# Side-chain preferences of a nanobody designed against ClpS

A tyrosine, set between a glycine and a proline in a short loop, marked the site addressed on ClpS, the ATP-dependent Clp protease adapter protein from Actinomycetes. Around it lay helices and a strand bearing both hydrophobic and charged side chains.

Target sequence: MSVAIAEPIARTDRLDDQDSTWTTVVWDDPVNLMDYVTMVFMRYFGYPRERATQLMIQVHNQGRATVAEGSKEEMEVAVHAMHGYGLQASVEKGGQE

Starting nanobody: QLQLVESGGGLVQAGGSLRLSCTASGFTIIMGWFRQGPGKEREFVASIIWYDGSTYYADSVKGRFTISRDNAKNTLYLQMNSLKSEDTAVYYCAAALEGGFGEGPEEEDYDYWGKGTRVTVSS

Folding the sequences together gives this model.
Amino acid sequence: MSVAIAEPIARTDRLDDQDSTWTTVVWDDPVNLMDYVTMVFMRYFGYPRERATQLMIQVHNQGRATVAEGSKEEMEVAVHAMHGYGLQASVEKGGQE
Amino acid sequence: QLQLVESGGGLVQAGGSLRLSCTASGFTIIMGWFRQGPGKEREFVASIIWYDGSTYYADSVKGRFTISRDNAKNTLYLQMNSLKSEDTAVYYCAAALEGGFGEGPEEEDYDYWGKGTRVTVSS
């Protein structure tokens, strides 16, 4: 769970932009090898090989994958890092659950 | 430099519960718990990854222990339920600022370690 905001409230699920999450999305590209992309996900995000491989396959097969979530600022840092590794990435508003 | 301070250890009867805490002085991407029982090698207990909240557990603790993390407080928790005498150990908080190349949470992937907190489970 990300940084805890208010406890669950009986009203709607989400309140204000403080309940919004942001994501880092990595896009497929024809230049980078699949093993390299997997290694980047393991190294930067800390994922074990199985999880990093799942994400890499999603990028390859579906053209994109959501690889991280958090605050807008945190996801912008992650996108900058992905660019430094030579990957195509962007920040998107939205979250899982 | 990143510092990890554990707390919450103590003496508890078998079947009881205990919650360990570990406060980190800065950002980490992987945090986990290891333990070392009397006469045993240090072993992995549980880990959590900041970027997606995914968790990993040793088979010996699955279903009984829950790892969680409060990102606002930079605090890692280990909720230990249904404790057994074999859970007696010094529990260490560990953290990494970058990932490794292994198949899962390996001790060598963690660069920072706390001093440990002792848990004793009596019969």

All structures and binding effects described here were computed, not measured. Residues were numbered sequentially along each chain, not by an antibody scheme. Every replacement was made in the nanobody, and each mutant was compared with the best design so far, termed the reference.

## 1. W50→R

Nanobody W50 initially rested against E74, on a target helix. Its replacement by arginine was predicted to strengthen binding, and the mutant became the reference. R50 kept the contact and added a salt bridge, so charge pairing was the likely benefit. The pose also shifted, bringing nanobody Y51 against target E74 and ending its packing and hydrogen bond with target Y44.

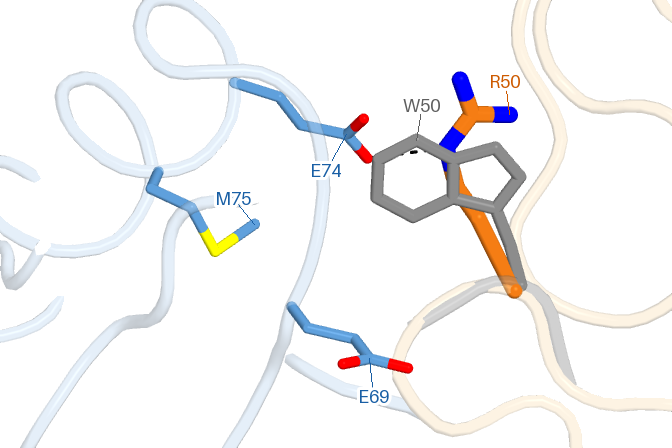
W50→R, with the old side chain in gray, the new one in orange, and target E69, E74 and M75 in blue. Here and below, any dashes link polar atoms that lie close in one sampled model; the discussion ignores those that don't recur across predictions.

## 2. Y51→I

Nanobody Y51 lay among target F45, Y47, A68, E74 and M75, its backbone hydrogen-bonded to that of the strand residue E69. With isoleucine there, predicted affinity was far lower. No reliable complex emerged, perhaps because a short, branched side chain could not span the surface covered by the ring.

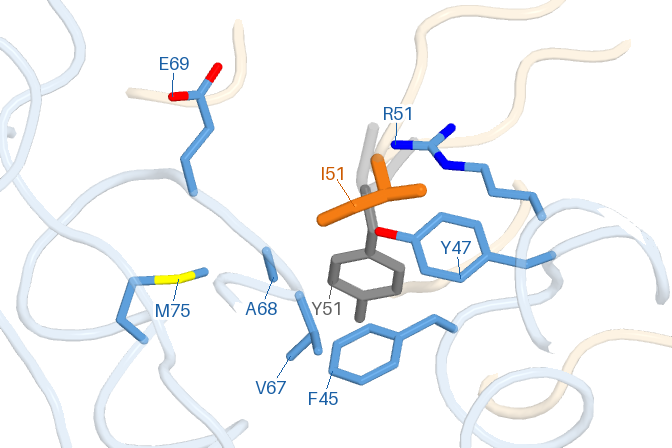
Y51→I beside target F45, Y47, A68, E69 and M75.

## 3. I29→D, Y51→I, Y56→I and F101→I

Y51→I was combined with replacements of I29, which grazed target Y44, F45 and G46, and of Y56 and F101, which met target P48 and M42 respectively. The mutant greatly underperformed in silico and could not be placed with confidence. Y51→I might have sufficed for this, leaving the other effects unknown.

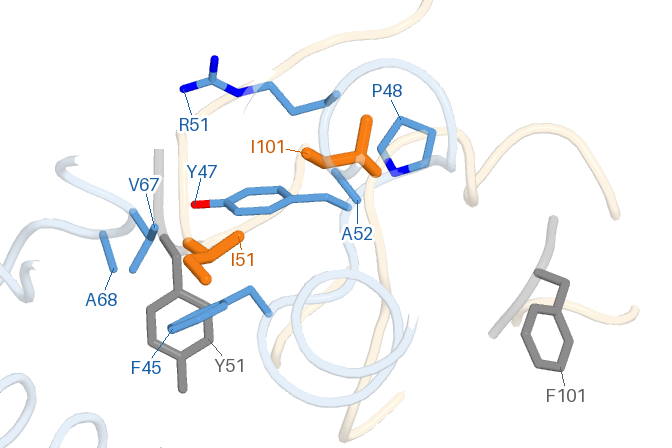
Y51→I and F101→I, laid onto the reference pose near target F45, Y47 and A68.

## 4. I30→R, R50→K, Y56→D and G100→S

In the reference, I30 touched target G46, R50 paired with target E74, Y56 covered target P48, and G100 brushed target M42. The four replacements together weakened the modelled interaction. R30 hydrogen-bonded to the G46 backbone and K50 kept the salt bridge, but packing on E74 by nanobody positions 50 and 51 disappeared. D56 had no lasting partner, and S100 made only glancing contacts. Lost packing plausibly outweighed the new bond.

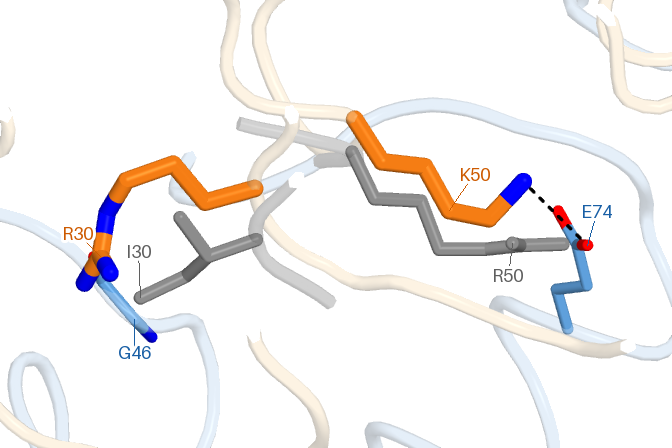
I30→R and R50→K with target G46 and E74.

## 5. I49→V

Nanobody I49 leaned on Y47, the target's loop tyrosine. Shortening it to valine was expected to hurt binding severely. No dependable pose was found, which suggested that even one carbon's worth of hydrophobic reach mattered here.

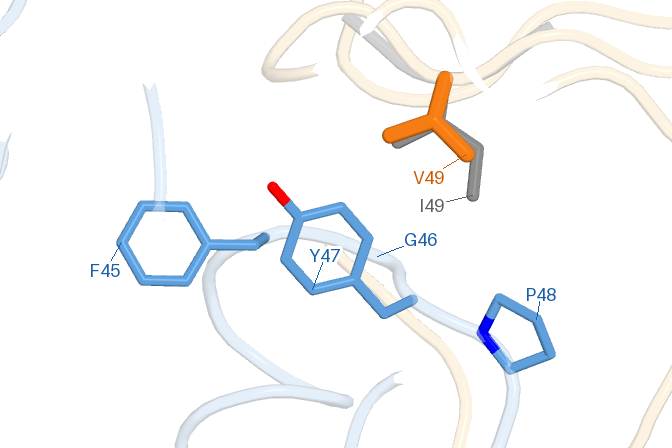
I49→V beside target F45, G46, Y47 and P48.

## 6. Y51→M

Methionine took the place of the nanobody ring lying against target F45, Y47, A68, E74 and M75. Predicted affinity fell steeply, and the binding geometry became uncertain. A flexible hydrophobic chain was apparently no substitute for tyrosine.

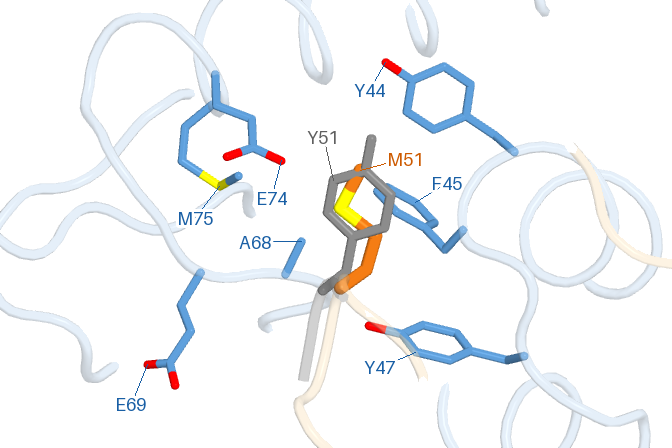
Y51→M, laid onto the reference pose among target F45, Y47, A68, E74 and M75.

## 7. F27→R, I30→N, Y51→I and G99→Q

Besides Y51, this mutant altered F27, which skimmed target E74; I30, which touched target G46; and G99, which shared a backbone hydrogen bond with target R43. Binding was predicted to weaken greatly. No trustworthy pose remained, and the presence of Y51→I obscured what the other replacements did.

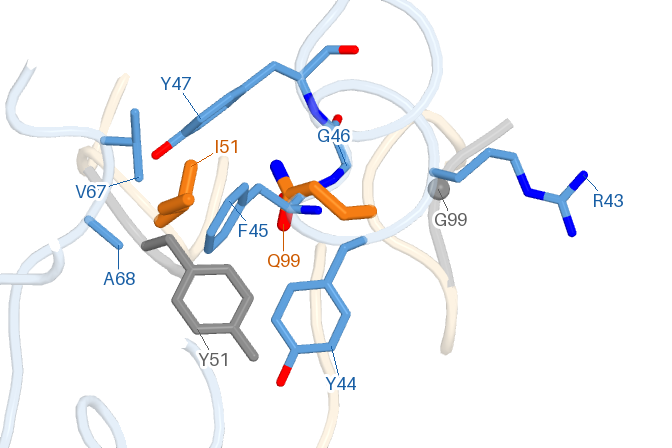
Y51→I and G99→Q, laid onto the reference pose near target R43, F45, Y47 and A68.

## 8. T55→A, L97→I, G100→L and F101→Y

Nanobody T55 and L97 had no persistent target contact, while G100 brushed target M42 and F101 rested on it. The modelled interaction became much stronger, and all four replacements passed into the new reference.

The L100 backbone hydrogen-bonded to that of M42, Y101 lay against target R43, and nanobody E103 regained the packing and salt bridge with target R49 seen in the starting design. A55 and I97 still lacked steady partners. The nanobody loop had probably settled better along the target helix, although no single replacement could be credited.

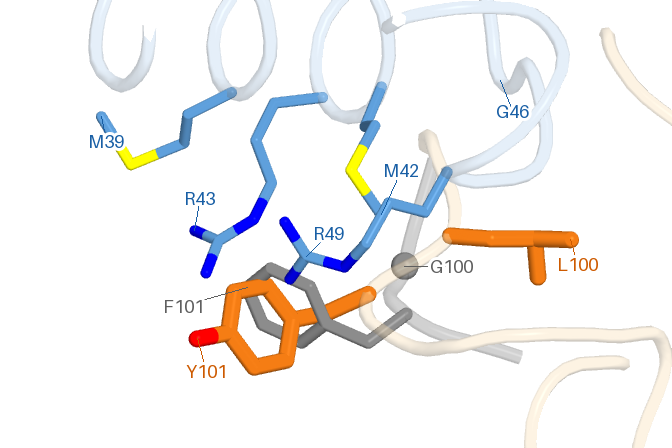
G100→L and F101→Y with target M42, R43 and R49.

## 9. L100→Y

Nanobody L100 held target M42 through a backbone hydrogen bond. Tyrosine left predicted affinity essentially unchanged, so leucine was retained. Y100 preserved the bond and added packing against target M42, G46, Y47 and P48. The contacts did not explain why this brought no gain.

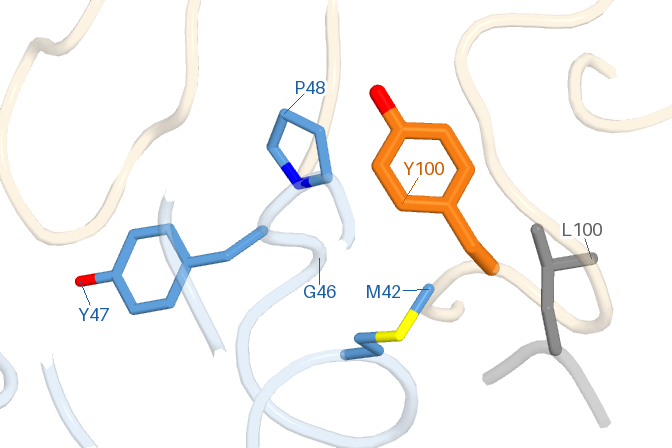
L100→Y beside target M42, G46, Y47 and P48.

## 10. I49→T, Y51→F, D52→L and L100→E

Nanobody I49 and D52 both touched target Y47, and D52 also formed a salt bridge with target R51. Y51 now lay on target F45, A68, E74 and M75, while L100 bonded to target M42. Replacing all four sharply lowered predicted affinity and left no credible pose. Loss of the charge pair and of hydrophobic bulk at position 49 might both have contributed.

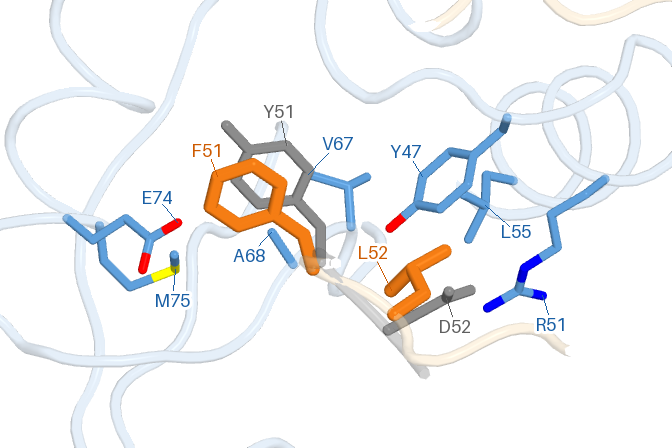
Y51→F and D52→L, laid onto the reference pose near target Y47, R51, A68 and E74.

## 11. R50→K

Nanobody R50 both lay along target E74 and paired with its charge. Lysine, now introduced alone, underperformed by a wide margin in silico. The salt bridge survived, but the pose moved and neither K50 nor nanobody Y51 packed against E74. Arginine's broad, flat guanidinium group seemed to supply something that charge alone did not.

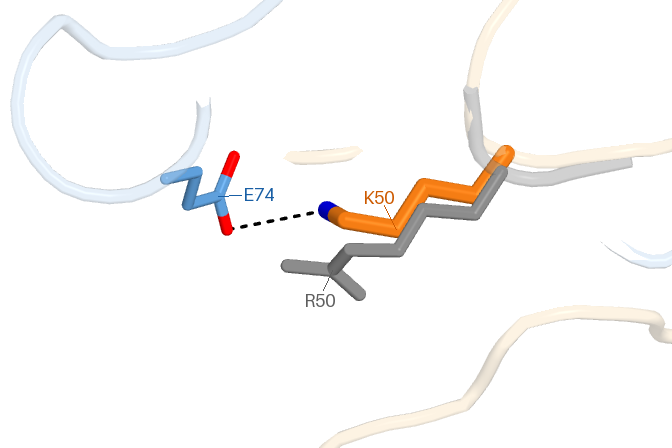
R50→K opposite target E74.

## 12. I29→T, Y101→F, E106→Y and D109→E

Nanobody I29 grazed target Y44, F45 and G46, and Y101 rested on target R43; E106 and D109 had no regular partners on ClpS. The combination was expected to hurt binding considerably. F101 still met R43, but the bond from L100 to target M42 and the contacts from E103 to target R49 vanished. This pointed to an indirect disturbance of the nanobody loop.

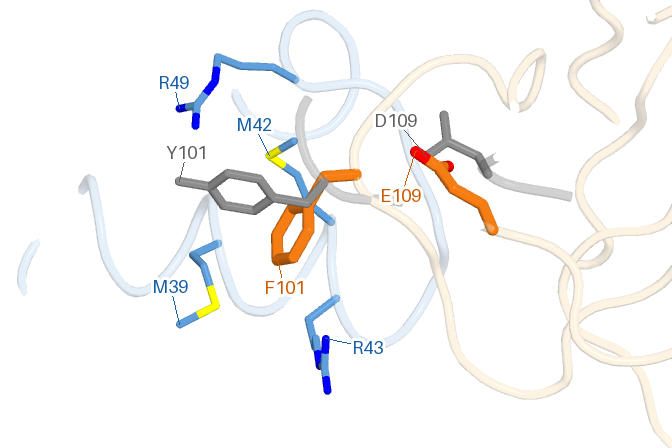
Y101→F and D109→E with target M39, M42, R43 and R49.

## 13. I29→T

This mutant isolated the replacement of I29, with its faint contacts to target Y44, F45 and G46. Predicted affinity was again far lower. T29 still skimmed F45 and G46, yet L100 lost its backbone bond to target M42. Isoleucine may have supported the neighbouring nanobody loop, and its removal could account for much of the preceding result.

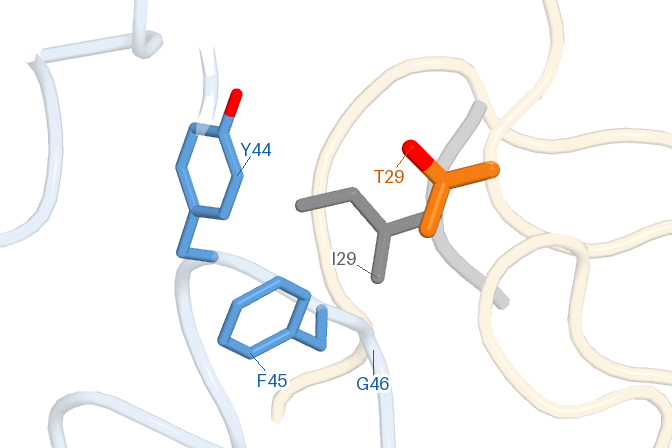
I29→T beside target Y44, F45 and G46.

## 14. Y51→A, S54→R, Y56→F and Y101→R

Nanobody Y51 occupied the patch around target F45, S54 lightly met target Y47, and Y56 and Y101 covered target P48 and R43 respectively. With these replaced, the modelled interaction was much weaker and its geometry unresolved. Removing the Y51 ring was a likely cause, though adding arginines near an arginine-rich surface might also have mattered.

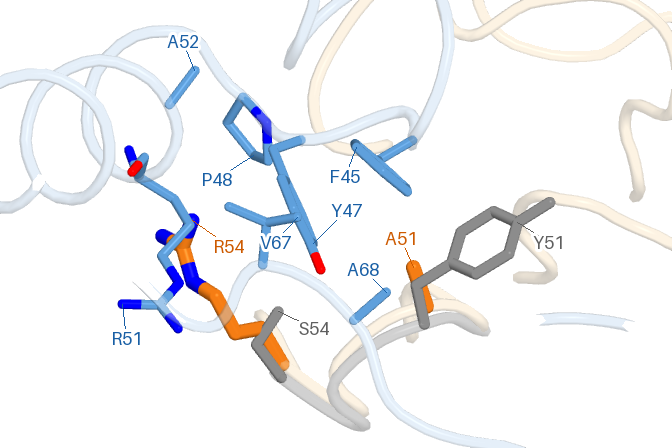
Y51→A and S54→R, laid onto the reference pose near target F45, Y47, R51 and A68.

## 15. I30→L, I49→L, Y51→D and L100→V

Nanobody I30 and I49 pressed on the target loop at G46 and Y47, Y51 lay on the F45 patch, and L100 bonded to target M42. The replacements were predicted to weaken binding drastically. No convincing complex formed. Placing aspartate on a largely hydrophobic patch beside target E74 was a plausible cause, but was not tested alone.

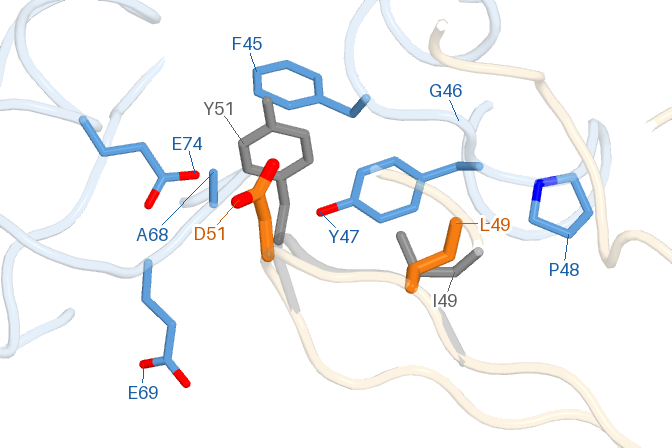
Y51→D and I49→L, laid onto the reference pose near target F45, Y47, A68 and E74.

## 16. G102→F

Nanobody G102 made only marginal contact with target M42. Phenylalanine there underperformed in silico. Its ring merely brushed target G46 and P48, while L100 took over from Y101 against target R43. The added bulk appeared to rearrange the nanobody loop without finding a useful surface.

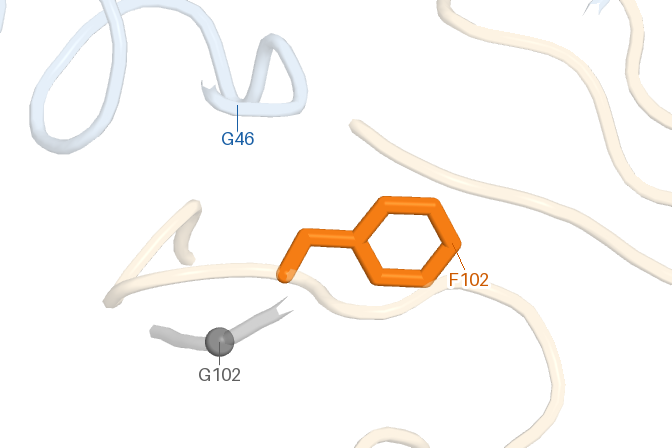
G102→F near target G46, with the old nanobody laid onto the new pose.

## 17. Y56→D

Nanobody Y56 lay against target P48, a commonly favorable pairing of aromatic and proline rings. Aspartate made the modelled interaction far weaker. D56 found no stable contact, the pose shifted, and E103 parted from target R49. The ring had probably helped to orient the whole nanobody. The contacts did not explain why mutant 4, carrying both this replacement and R50→K, had fallen less against its own reference.

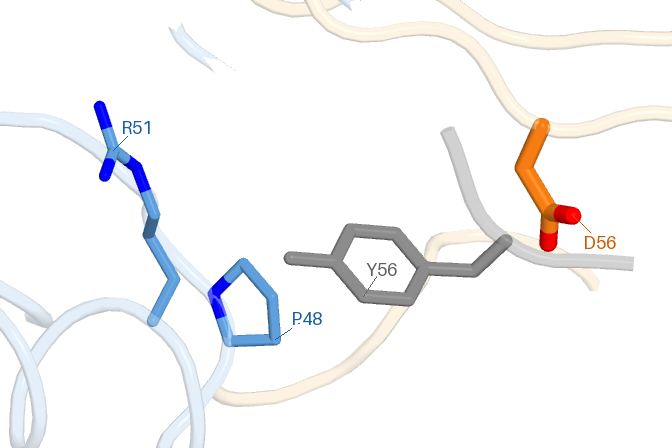
Y56→D beside target P48 and R51.

## 18. Y51→F, D52→E, L100→F and G102→V

In the reference, Y51 reached from target F45 to E74, D52 paired with target R51, and L100 and G102 adjoined target M42. Predicted affinity dropped greatly when all four were replaced.

In a shifted pose, E52 kept its salt bridge and F51 its hydrophobic contacts, but F51 lost E74, and the backbone bonds to target E69 and M42 disappeared. New packing by I49 on target G46 and Y101 on target M39 evidently did not compensate. The Y51 hydroxyl may have mattered, although its removal was never isolated.

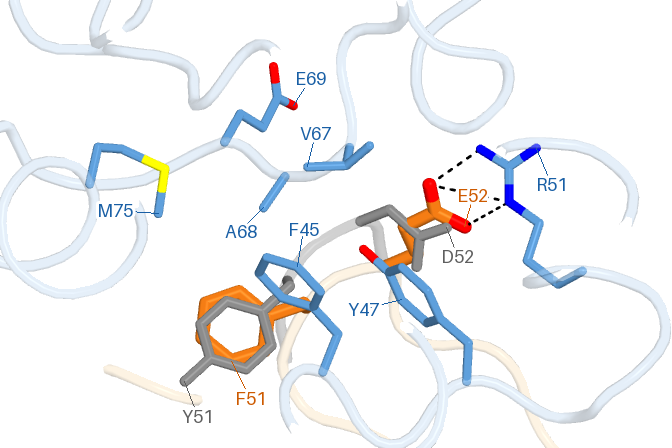
Y51→F and D52→E with target F45, Y47, R51, E69 and M75.

## The final design and the preferences of the site

The best design was mutant 8, which carried W50→R, T55→A, L97→I, G100→L and F101→Y. Its interface was modelled with confidence, and its predicted affinity was far higher than that of the starting nanobody.

Final sequence: QLQLVESGGGLVQAGGSLRLSCTASGFTIIMGWFRQGPGKEREFVASIIRYDGSAYYADSVKGRFTISRDNAKNTLYLQMNSLKSEDTAVYYCAAAIEGLYGEGPEEEDYDYWGKGTRVTVSS

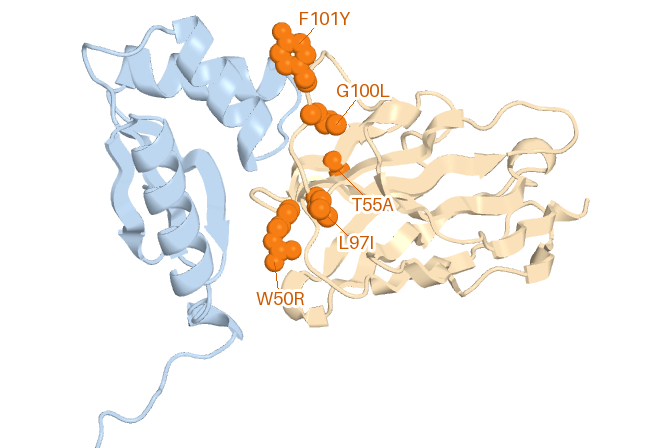
The final complex, with ClpS in pale blue, the nanobody in pale orange, and side chains differing from the start as orange spheres.

The predictions favored a nanobody core of isoleucine at 49 against target Y47, arginine at 50 against target E74, and tyrosine at 51 across target F45, A68, E74 and M75. They also favored a ring at 56 over target P48, and isoleucine over threonine at 29. The acidic residues D52 and E103 paired with target R51 and R49, though neither was tested alone.

Along the target helix, the preferred nanobody loop made backbone bonds from positions 99 and 100 to R43 and M42. It accepted leucine or tyrosine at 100 and carried an aromatic residue at 101 and glycine at 102. The predictions argued against shortening I49, substituting lysine at 50, replacing Y51, placing aspartate at 56, or adding bulk at 102.